Client: What are the two sequences?

Consultant: The target is the biopolymer transporter ExbD from Chloroflexota, possibly a single domain of it: MMSNNPDDFRIQSFDTPKLYELRVDGRLGRESASWFEDMTLTVDESTSPVQTVIQGHIRDEAALYGLISRIRDLGLTLLSVNRVEKEEDS

The starting binder is a nanobody, numbered sequentially along the chain rather than by an antibody scheme: QVQLQESGGGLVQPGGSLRLSCAASGSTFTILLMGWYRQTPGNQRELVATILSNGSKEYADSLKGRFTISRENAENTVYLQMNSLKPEDTAIYYCKYFLRLPDNSYEPYWGQGTQVTVSS

Folding the sequences together gives this model.
């Protein structure tokens, strides 16, 4: 049985949706969720000024850039884009 | 305080045209998006078209080529030109504006709706 499998080194970022967190300046109400398909919007009151967190799984890079472009085209101020990794130390 | 005023609905024969308009007035705001939705009995409101502050336009795929959205910035007015109308276009048409308010909150505003009826 061959022990070395090249598939063990395969990069999987494109094949698997990844959880992302985007932050925009200001307070977006729940009705704004329709603009951000399959994303959850939460207003973060702990920041000053307040921010809205847009979070969800994004299927590939094209979808990520599409979301960023929509934020820009809507006139929102994008503050951050982070990929949220589940805790897995080692 | 924001008020939306719609006009242009009515009865039209198949193959005809209508132009809807919706004007926003009121207190201080910044318009991020204007758009049109429609609703038939028993169904959810569906997107027809939107136009962003930068002029970018989006249409529902099934309506491309027959409907054109446009805007007049000086009057905070959005239009929907509907051509080659079909009976299945019969619906209540709603305008929707998305606004940034002075307190840095973002709120949708809906019109009251205008009936479009396409009947032979």
């Amino acid at each position: 049985m061959m022990s070395n499998n090249p598939d063990d080194f395969r990069i999987q970022s494109f094949d698997t949706p990844k959880l992302y967190e985007l932050r925009v300046d200001g307070r977006l109400g729940r009705e704004s969720a329709s603009w951000f398909e399959d994303m959850t919007l939460t207003v973060d009151e702990s920041t000053s000024p307040v921010q809205t967190v847009i979070q969800g799984h994004i299927r590939d890079e094209a979808a990520l850039y599409g979301l960023i472009s929509r934020i820009r085209d809507l006139g929102l101020t994008l503050l951050s884009v982070n990929r949220v990794e589940k805790e897995e130390d080692s | 305080q924001v008020q939306l005023q719609e006009s242009g609905g009515g009865l039209v024969q198949p193959g005809g045209s209508l132009r809807l308009s919706c004007a926003a007035s009121g207190s201080t705001f910044t318009i991020l998006l204007m758009g049109w939705y429609r609703q038939t009995p028993g169904n959810q409101r569906e997107l027809v078209a939107t136009i962003l502050s930068n002029g970018s336009k989006e249409y529902a795929d099934s309506l491309k080529g027959r409907f054109t959205i446009s805007r007049e910035n000086a009057e905070n007015t959005v239009y929907l030109q509907m051509n080659s109308l079909k009976p299945e276009d019969t619906a209540i048409y709603y305008c929707k504006y998305f606004l940034r308010l002075p307190d840095n909150s973002y709120e949708p505003y809906w019109g009251q709706g205008t009936q479009v009826t396409v009947s032979s």

Client: Where does it sit?

Consultant: Its CDR3 lies along the target's stretch from Asp25 to Glu31 and reaches helical Trp35. CDR1 and CDR2 meet a second target patch around Asp73 and Leu74. All structures and binding effects here come from computation, not measurement.

Client: What does the binder mutation L52F do? That CDR2 leucine rests against the target's Asp73.

Consultant: It is predicted to be neutral. Phenylalanine only grazes Asp73, while the binder's Arg100 gains a salt bridge to the target's Asp25. The extra bulk seems to find little use, and we keep the starting design.

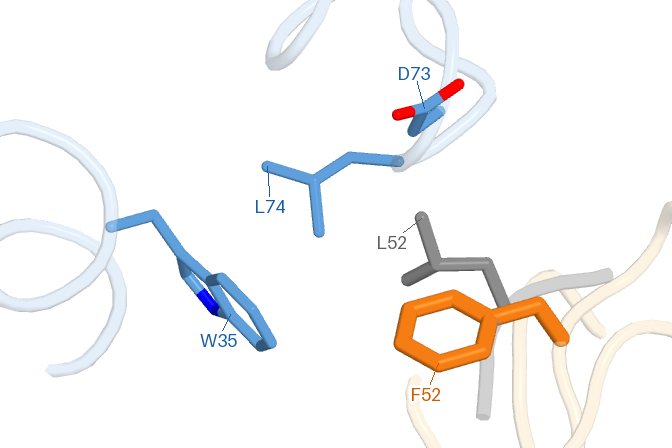
L52F beside the target's Trp35, Asp73 and Leu74, with the old side chain gray, the new one orange and target residues blue. Dashes in these pictures mark polar contacts in a single prediction; the text counts only contacts that most of the models share.

Client: And L52I with F98Y? Phe98, in CDR3, lies against the target's Trp35.

Consultant: Computed binding stays about level. Isoleucine touches the target's Asp73 and Leu74, and tyrosine trades Trp35 for a hydrogen bond to the target's Ser32. Gains and losses may cancel; neither mutation is kept.

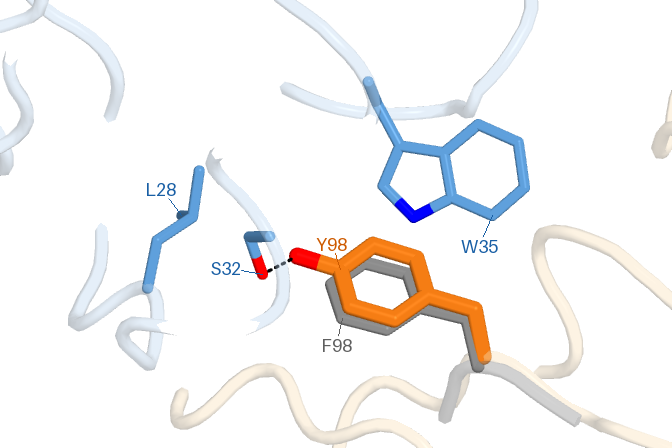
F98Y with the target's Leu28, Ser32 and Trp35.

Client: What about N104D? This CDR3 asparagine makes a backbone hydrogen bond with the target's Arg27 backbone.

Consultant: The modelled interaction gets weaker, and the candidate has no reliable placement. Aspartate has nearly the same shape but carries a negative charge, which the target's nearby Asp25 plausibly repels.

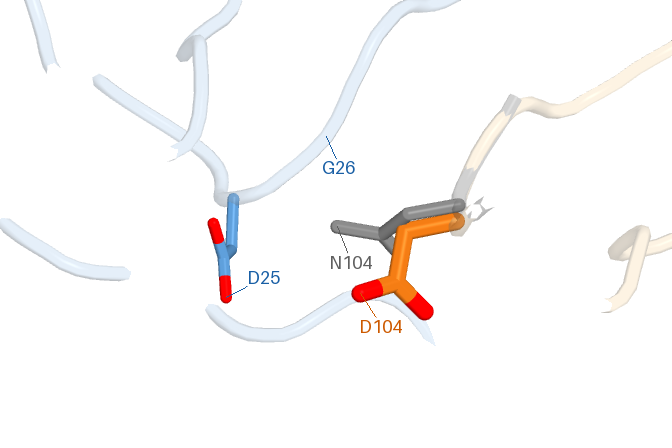
N104D near the target's Asp25 and Gly26.

Client: How about E58Q with S105Q? Glu58 in CDR2 forms a salt bridge with the target's Arg70, and Ser105 in CDR3 touches its Arg27.

Consultant: Little change in affinity is expected. Gln58 gives up the bridge and just brushes the target's Asp73, while Gln105 stays against Arg27. The binder's Tyr106 adds a backbone bond to the target's Gly29. The salt bridge looks dispensable, though that addition could mask its loss.

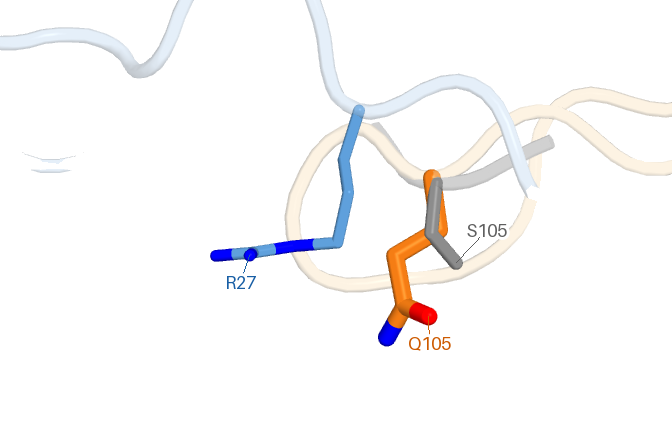
S105Q beside the target's Arg27.

Client: What if F98Y, at the contact with the target's Trp35, comes alone?

Consultant: The prediction is neutral again. Tyrosine keeps the Trp35 contact and bonds to the target's Ser32. That bond may only repay the cost of taking a hydroxyl out of water.

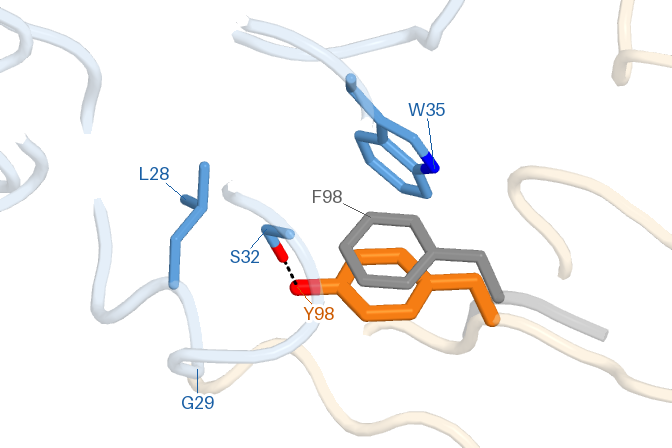
F98Y among the target's Leu28, Gly29, Ser32 and Trp35.

Client: And S56G, where the CDR2 serine has no lasting contact with the target?

Consultant: Computed binding hardly moves. Glycine makes no steady contact either, so this position probably contributes little. The start remains the best design so far.

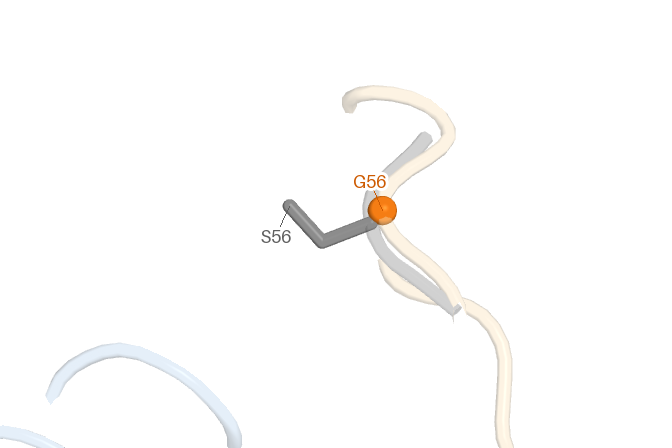
S56G, with the old binder laid onto the new pose and no target residue close enough to draw.

Client: What happens with E58D and S105Y, at the positions meeting the target's Arg70 and Arg27?

Consultant: The modelled interaction gets much stronger, making this the best design so far. Tyr105 lies against the target's Arg27 and Gly29, while Asp58 has no steady partner. The pose also shifts: the binder's Lys96 replaces its Leu33 against the target's Trp35, and its Phe98 reaches the target's Leu74 and Leu76. A flat ring suits the exposed backbone at a glycine, so tyrosine is a plausible cause, but the mutations are not separated here. Both carry forward.

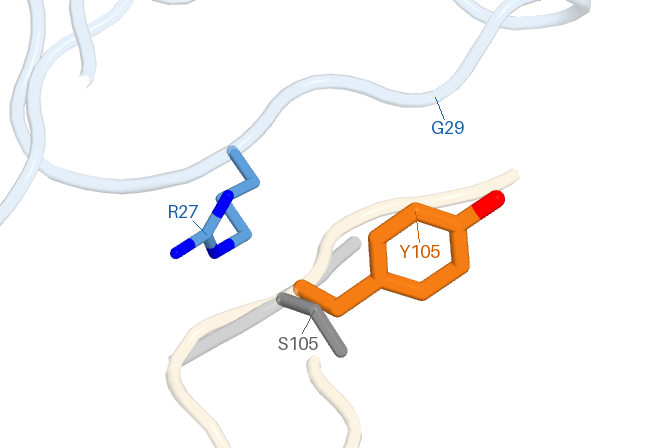
S105Y with the target's Arg27 and Gly29.

Client: On that background, what does Y106V do? The CDR3 tyrosine contacts the target's Gly26, Leu28 and Leu76, with hydrogen bonds involving the backbone to Arg27, Gly29 and Ser32.

Consultant: It is expected to reduce affinity sharply, and no convincing pose emerges. Valine is hydrophobic but probably too short to cover the leucines and hold the loop in place.

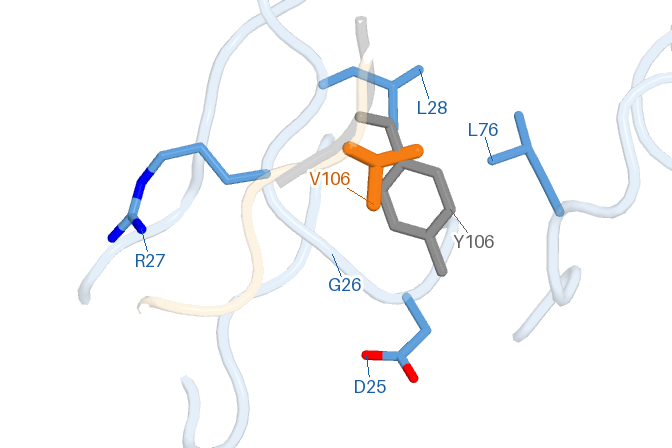
Y106V with the target's Asp25, Gly26, Arg27, Leu28 and Leu76.

Client: And N104D with Y105V? Asn104 now bonds to the target's Asp25 and touches Gly26, besides its backbone link to Arg27. Tyr105 covers Arg27 and Gly29.

Consultant: Computed binding goes far down, leaving the placement uncertain. Aspartate was already unfavorable alone, and valine removes the ring, but their shares cannot be separated.

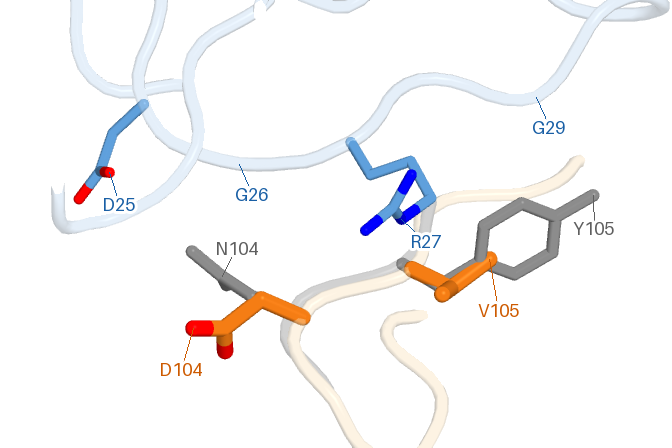
N104D and Y105V near the target's Asp25, Gly26, Arg27 and Gly29.

Client: What about Y105R alone, replacing the ring over the target's Arg27 and Gly29?

Consultant: That is predicted to be strongly deleterious. Arginine still touches Arg27 but loses Gly29, and it brings like charges together. This supports the idea that the ring matters, although repulsion could explain part of the drop.

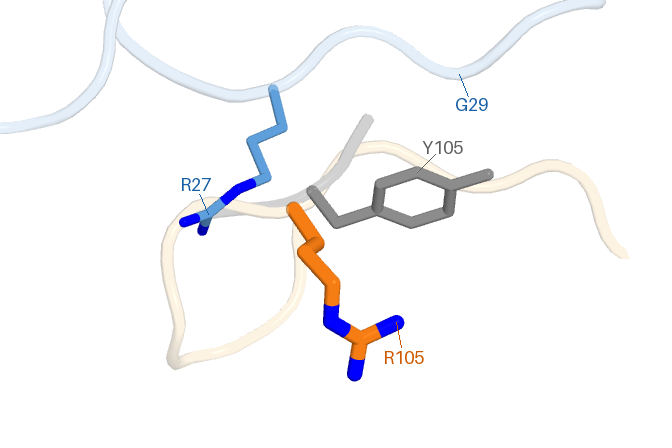
Y105R beside the target's Arg27 and Gly29.

Client: How does L32D with Y106R fare? Leu32 in CDR1 skims the target's Leu74 and Gly75, and Tyr106 sits on its Leu28 and Leu76.

Consultant: The modelled interaction gets much weaker, with no dependable pose. Both mutations put charge beside hydrophobic target residues, so either could be responsible.

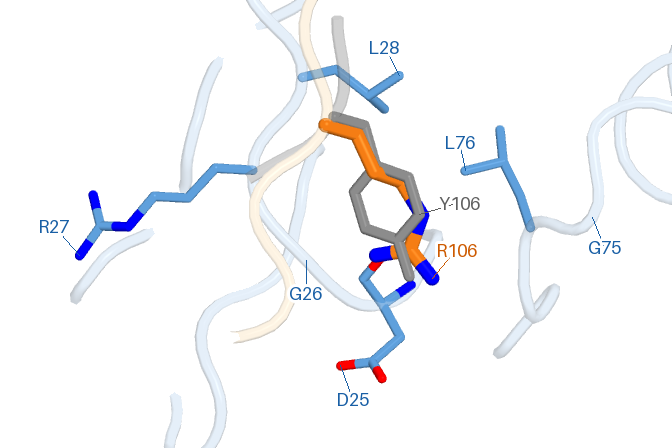
Y106R with the target's Asp25 through Leu28, Gly75 and Leu76.

Client: And D103N? That CDR3 aspartate has no persistent target contact.

Consultant: It should leave predicted affinity about the same. Asn103 makes a backbone hydrogen bond to the target's Arg27, and the binder's Pro108 picks up the target's Trp35. These contacts bring no clear benefit, so Asp103 stays.

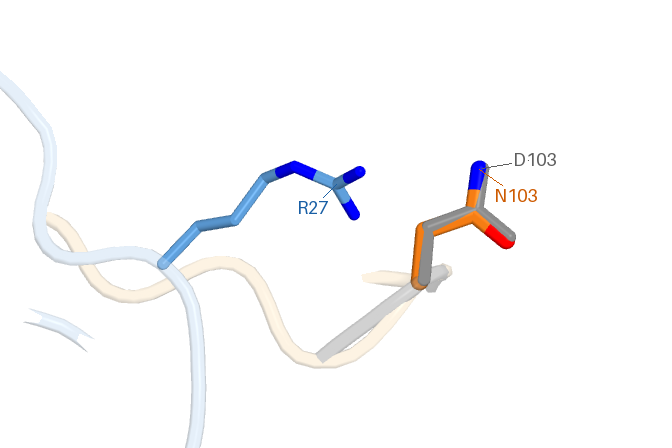
D103N beside the target's Arg27.

Client: What does N104Y do to the asparagine that meets the target's Asp25, Gly26 and Arg27?

Consultant: Computed binding goes down steeply. The backbone bond to Arg27 survives, but the Asp25 bond and Gly26 contact disappear. The spot appears to suit a compact, neutral hydrogen-bond donor better than a bulky ring.

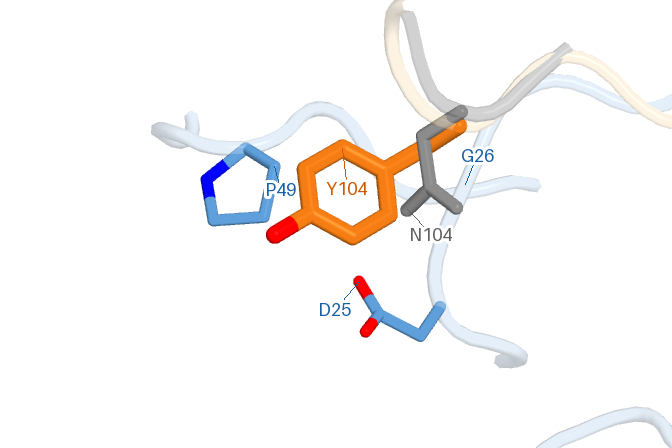
N104Y with the target's Asp25, Gly26 and Pro49.

Client: And L52A with N104G, shortening the residues against the target's Asp73 and Asp25?

Consultant: The pair is expected to reduce affinity greatly, and the binder cannot be placed with confidence. Glycine has no side chain to offer Asp25 and may loosen the loop, while alanine offers Asp73 less surface. Either or both could matter.

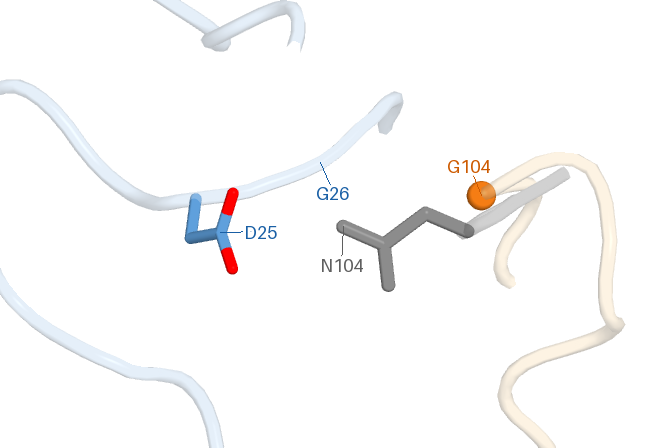
N104G near the target's Asp25 and Gly26.

Client: What about K96P with Y106E? Lys96, at the base of CDR3, leans on the target's Trp35, and Tyr106 on its Leu28 and Leu76.

Consultant: The prediction is strongly deleterious, without a trustworthy pose. Proline may distort the loop's base, and glutamate puts charge on the leucines. Every candidate that replaces Tyr106 has fared poorly, though only valine tests that position alone.

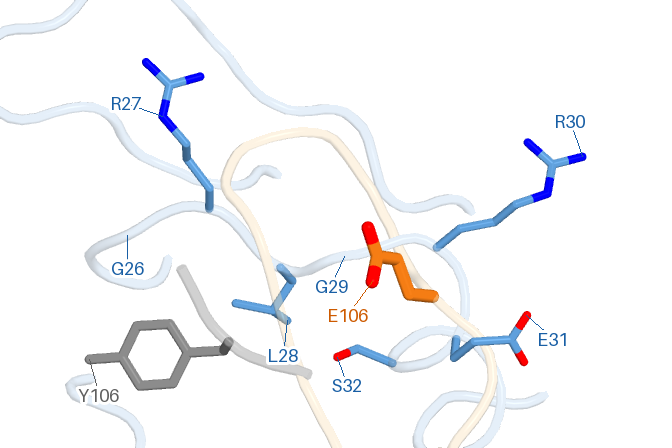
Y106E laid onto the earlier design's pose, with the target's Gly26 through Ser32.

Client: How about P108N? This CDR3 proline touches the target's Glu31 and Ser32.

Consultant: It is expected to enhance affinity, and it becomes the best design so far. Asn108 lies against the target's Glu31 and Trp35, hydrogen bonding to the Glu31 backbone and to Ser34 and Trp35. The binder's Leu33 also regains Trp35. Unlike proline, asparagine can donate hydrogen bonds, which likely suits this polar end of the helix.

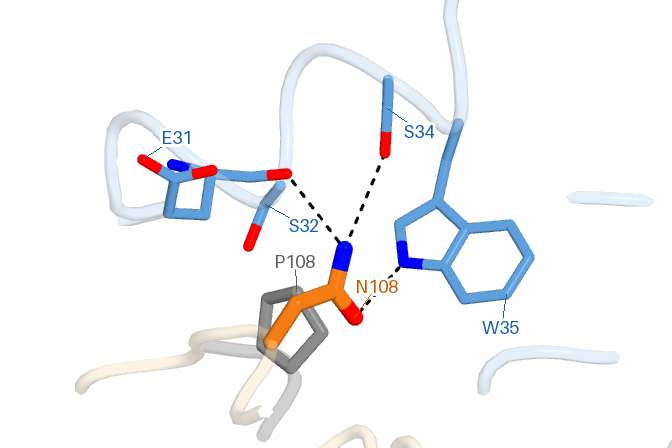
P108N with the target's Glu31, Ser32, Ser34 and Trp35.

Client: What if that asparagine, against the target's Glu31, Ser34 and Trp35, is changed by N108R?

Consultant: The modelled interaction gets far weaker. Arginine keeps the bonds to the Glu31 backbone and Ser34 but loses Trp35 and the snug contact with Glu31. The binder's Tyr106 also loses its bond to the target's Ser32. A close fit seems to matter more than an opposite charge near Glu31.

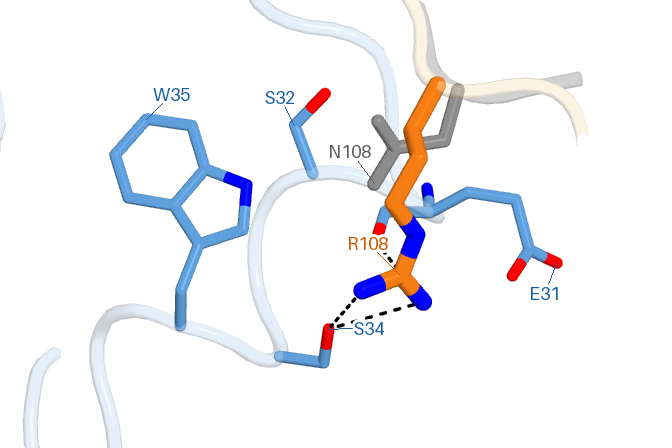
N108R with the target's Glu31, Ser32, Ser34 and Trp35.

Client: And L32F with K96R? Leu32 only grazes the target's Leu74, while Lys96 rests on its Trp35.

Consultant: Computed binding goes down markedly, and no reliable pose is found. Both replacements are larger, so crowding is possible, but there are no contacts to show the cause.

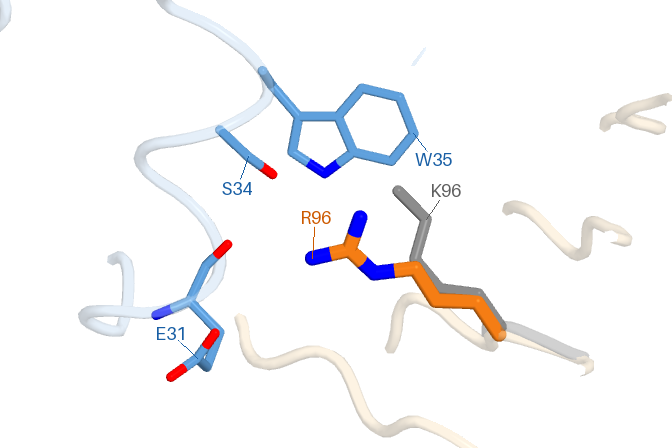
K96R laid onto the earlier design's pose, with the target's Glu31, Ser34 and Trp35.

Client: Which design is best overall?

Consultant: The one carrying E58D, S105Y and P108N, with a confidently modelled interface and much stronger predicted binding than the start: QVQLQESGGGLVQPGGSLRLSCAASGSTFTILLMGWYRQTPGNQRELVATILSNGSKDYADSLKGRFTISRENAENTVYLQMNSLKPEDTAIYYCKYFLRLPDNYYENYWGQGTQVTVSS

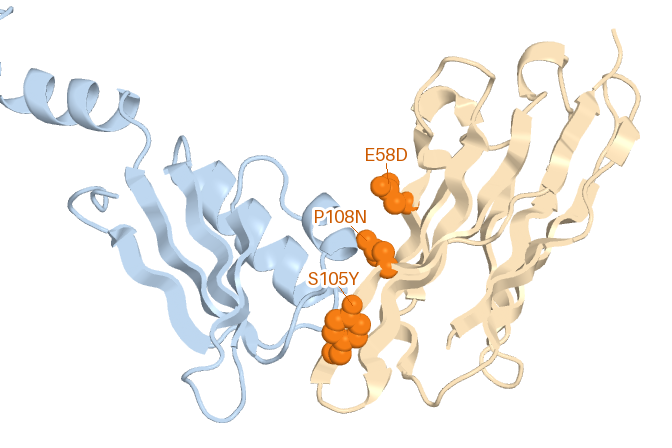
The final complex, with the target pale blue, the binder pale orange and side chains that differ from the start as orange spheres.

Client: So what does this target want from a binder?

Consultant: The predictions favor a CDR3 that pairs backbone to backbone with the target's Arg27 and Gly29, supported by well-fitted side chains. On the binder, that means a compact, neutral donor at 104 for the target's Asp25, a ring at 105 over Arg27 and Gly29, and tyrosine at 106 on Leu28 and Leu76. Asparagine at 108 suits the target's Glu31, Ser34 and Trp35.

The binder's Glu107 bonds along the target's Arg30 to Ser32, though no candidate varies it. The binder's Leu33, Lys96 and Phe98 gather around the target's Trp35, with Phe98 also covering Leu74 and Leu76. Binder positions 52, 56 and 103 look tolerant of modest changes, and the final design does without the salt bridge at 58.

The predictions argue against acid or bulk at 104, arginine at 105 or 108, and giving up the ring at 106. An added hydrogen bond is not enough by itself: the predicted gains come with closer coverage of the target's loop and the adjoining helix.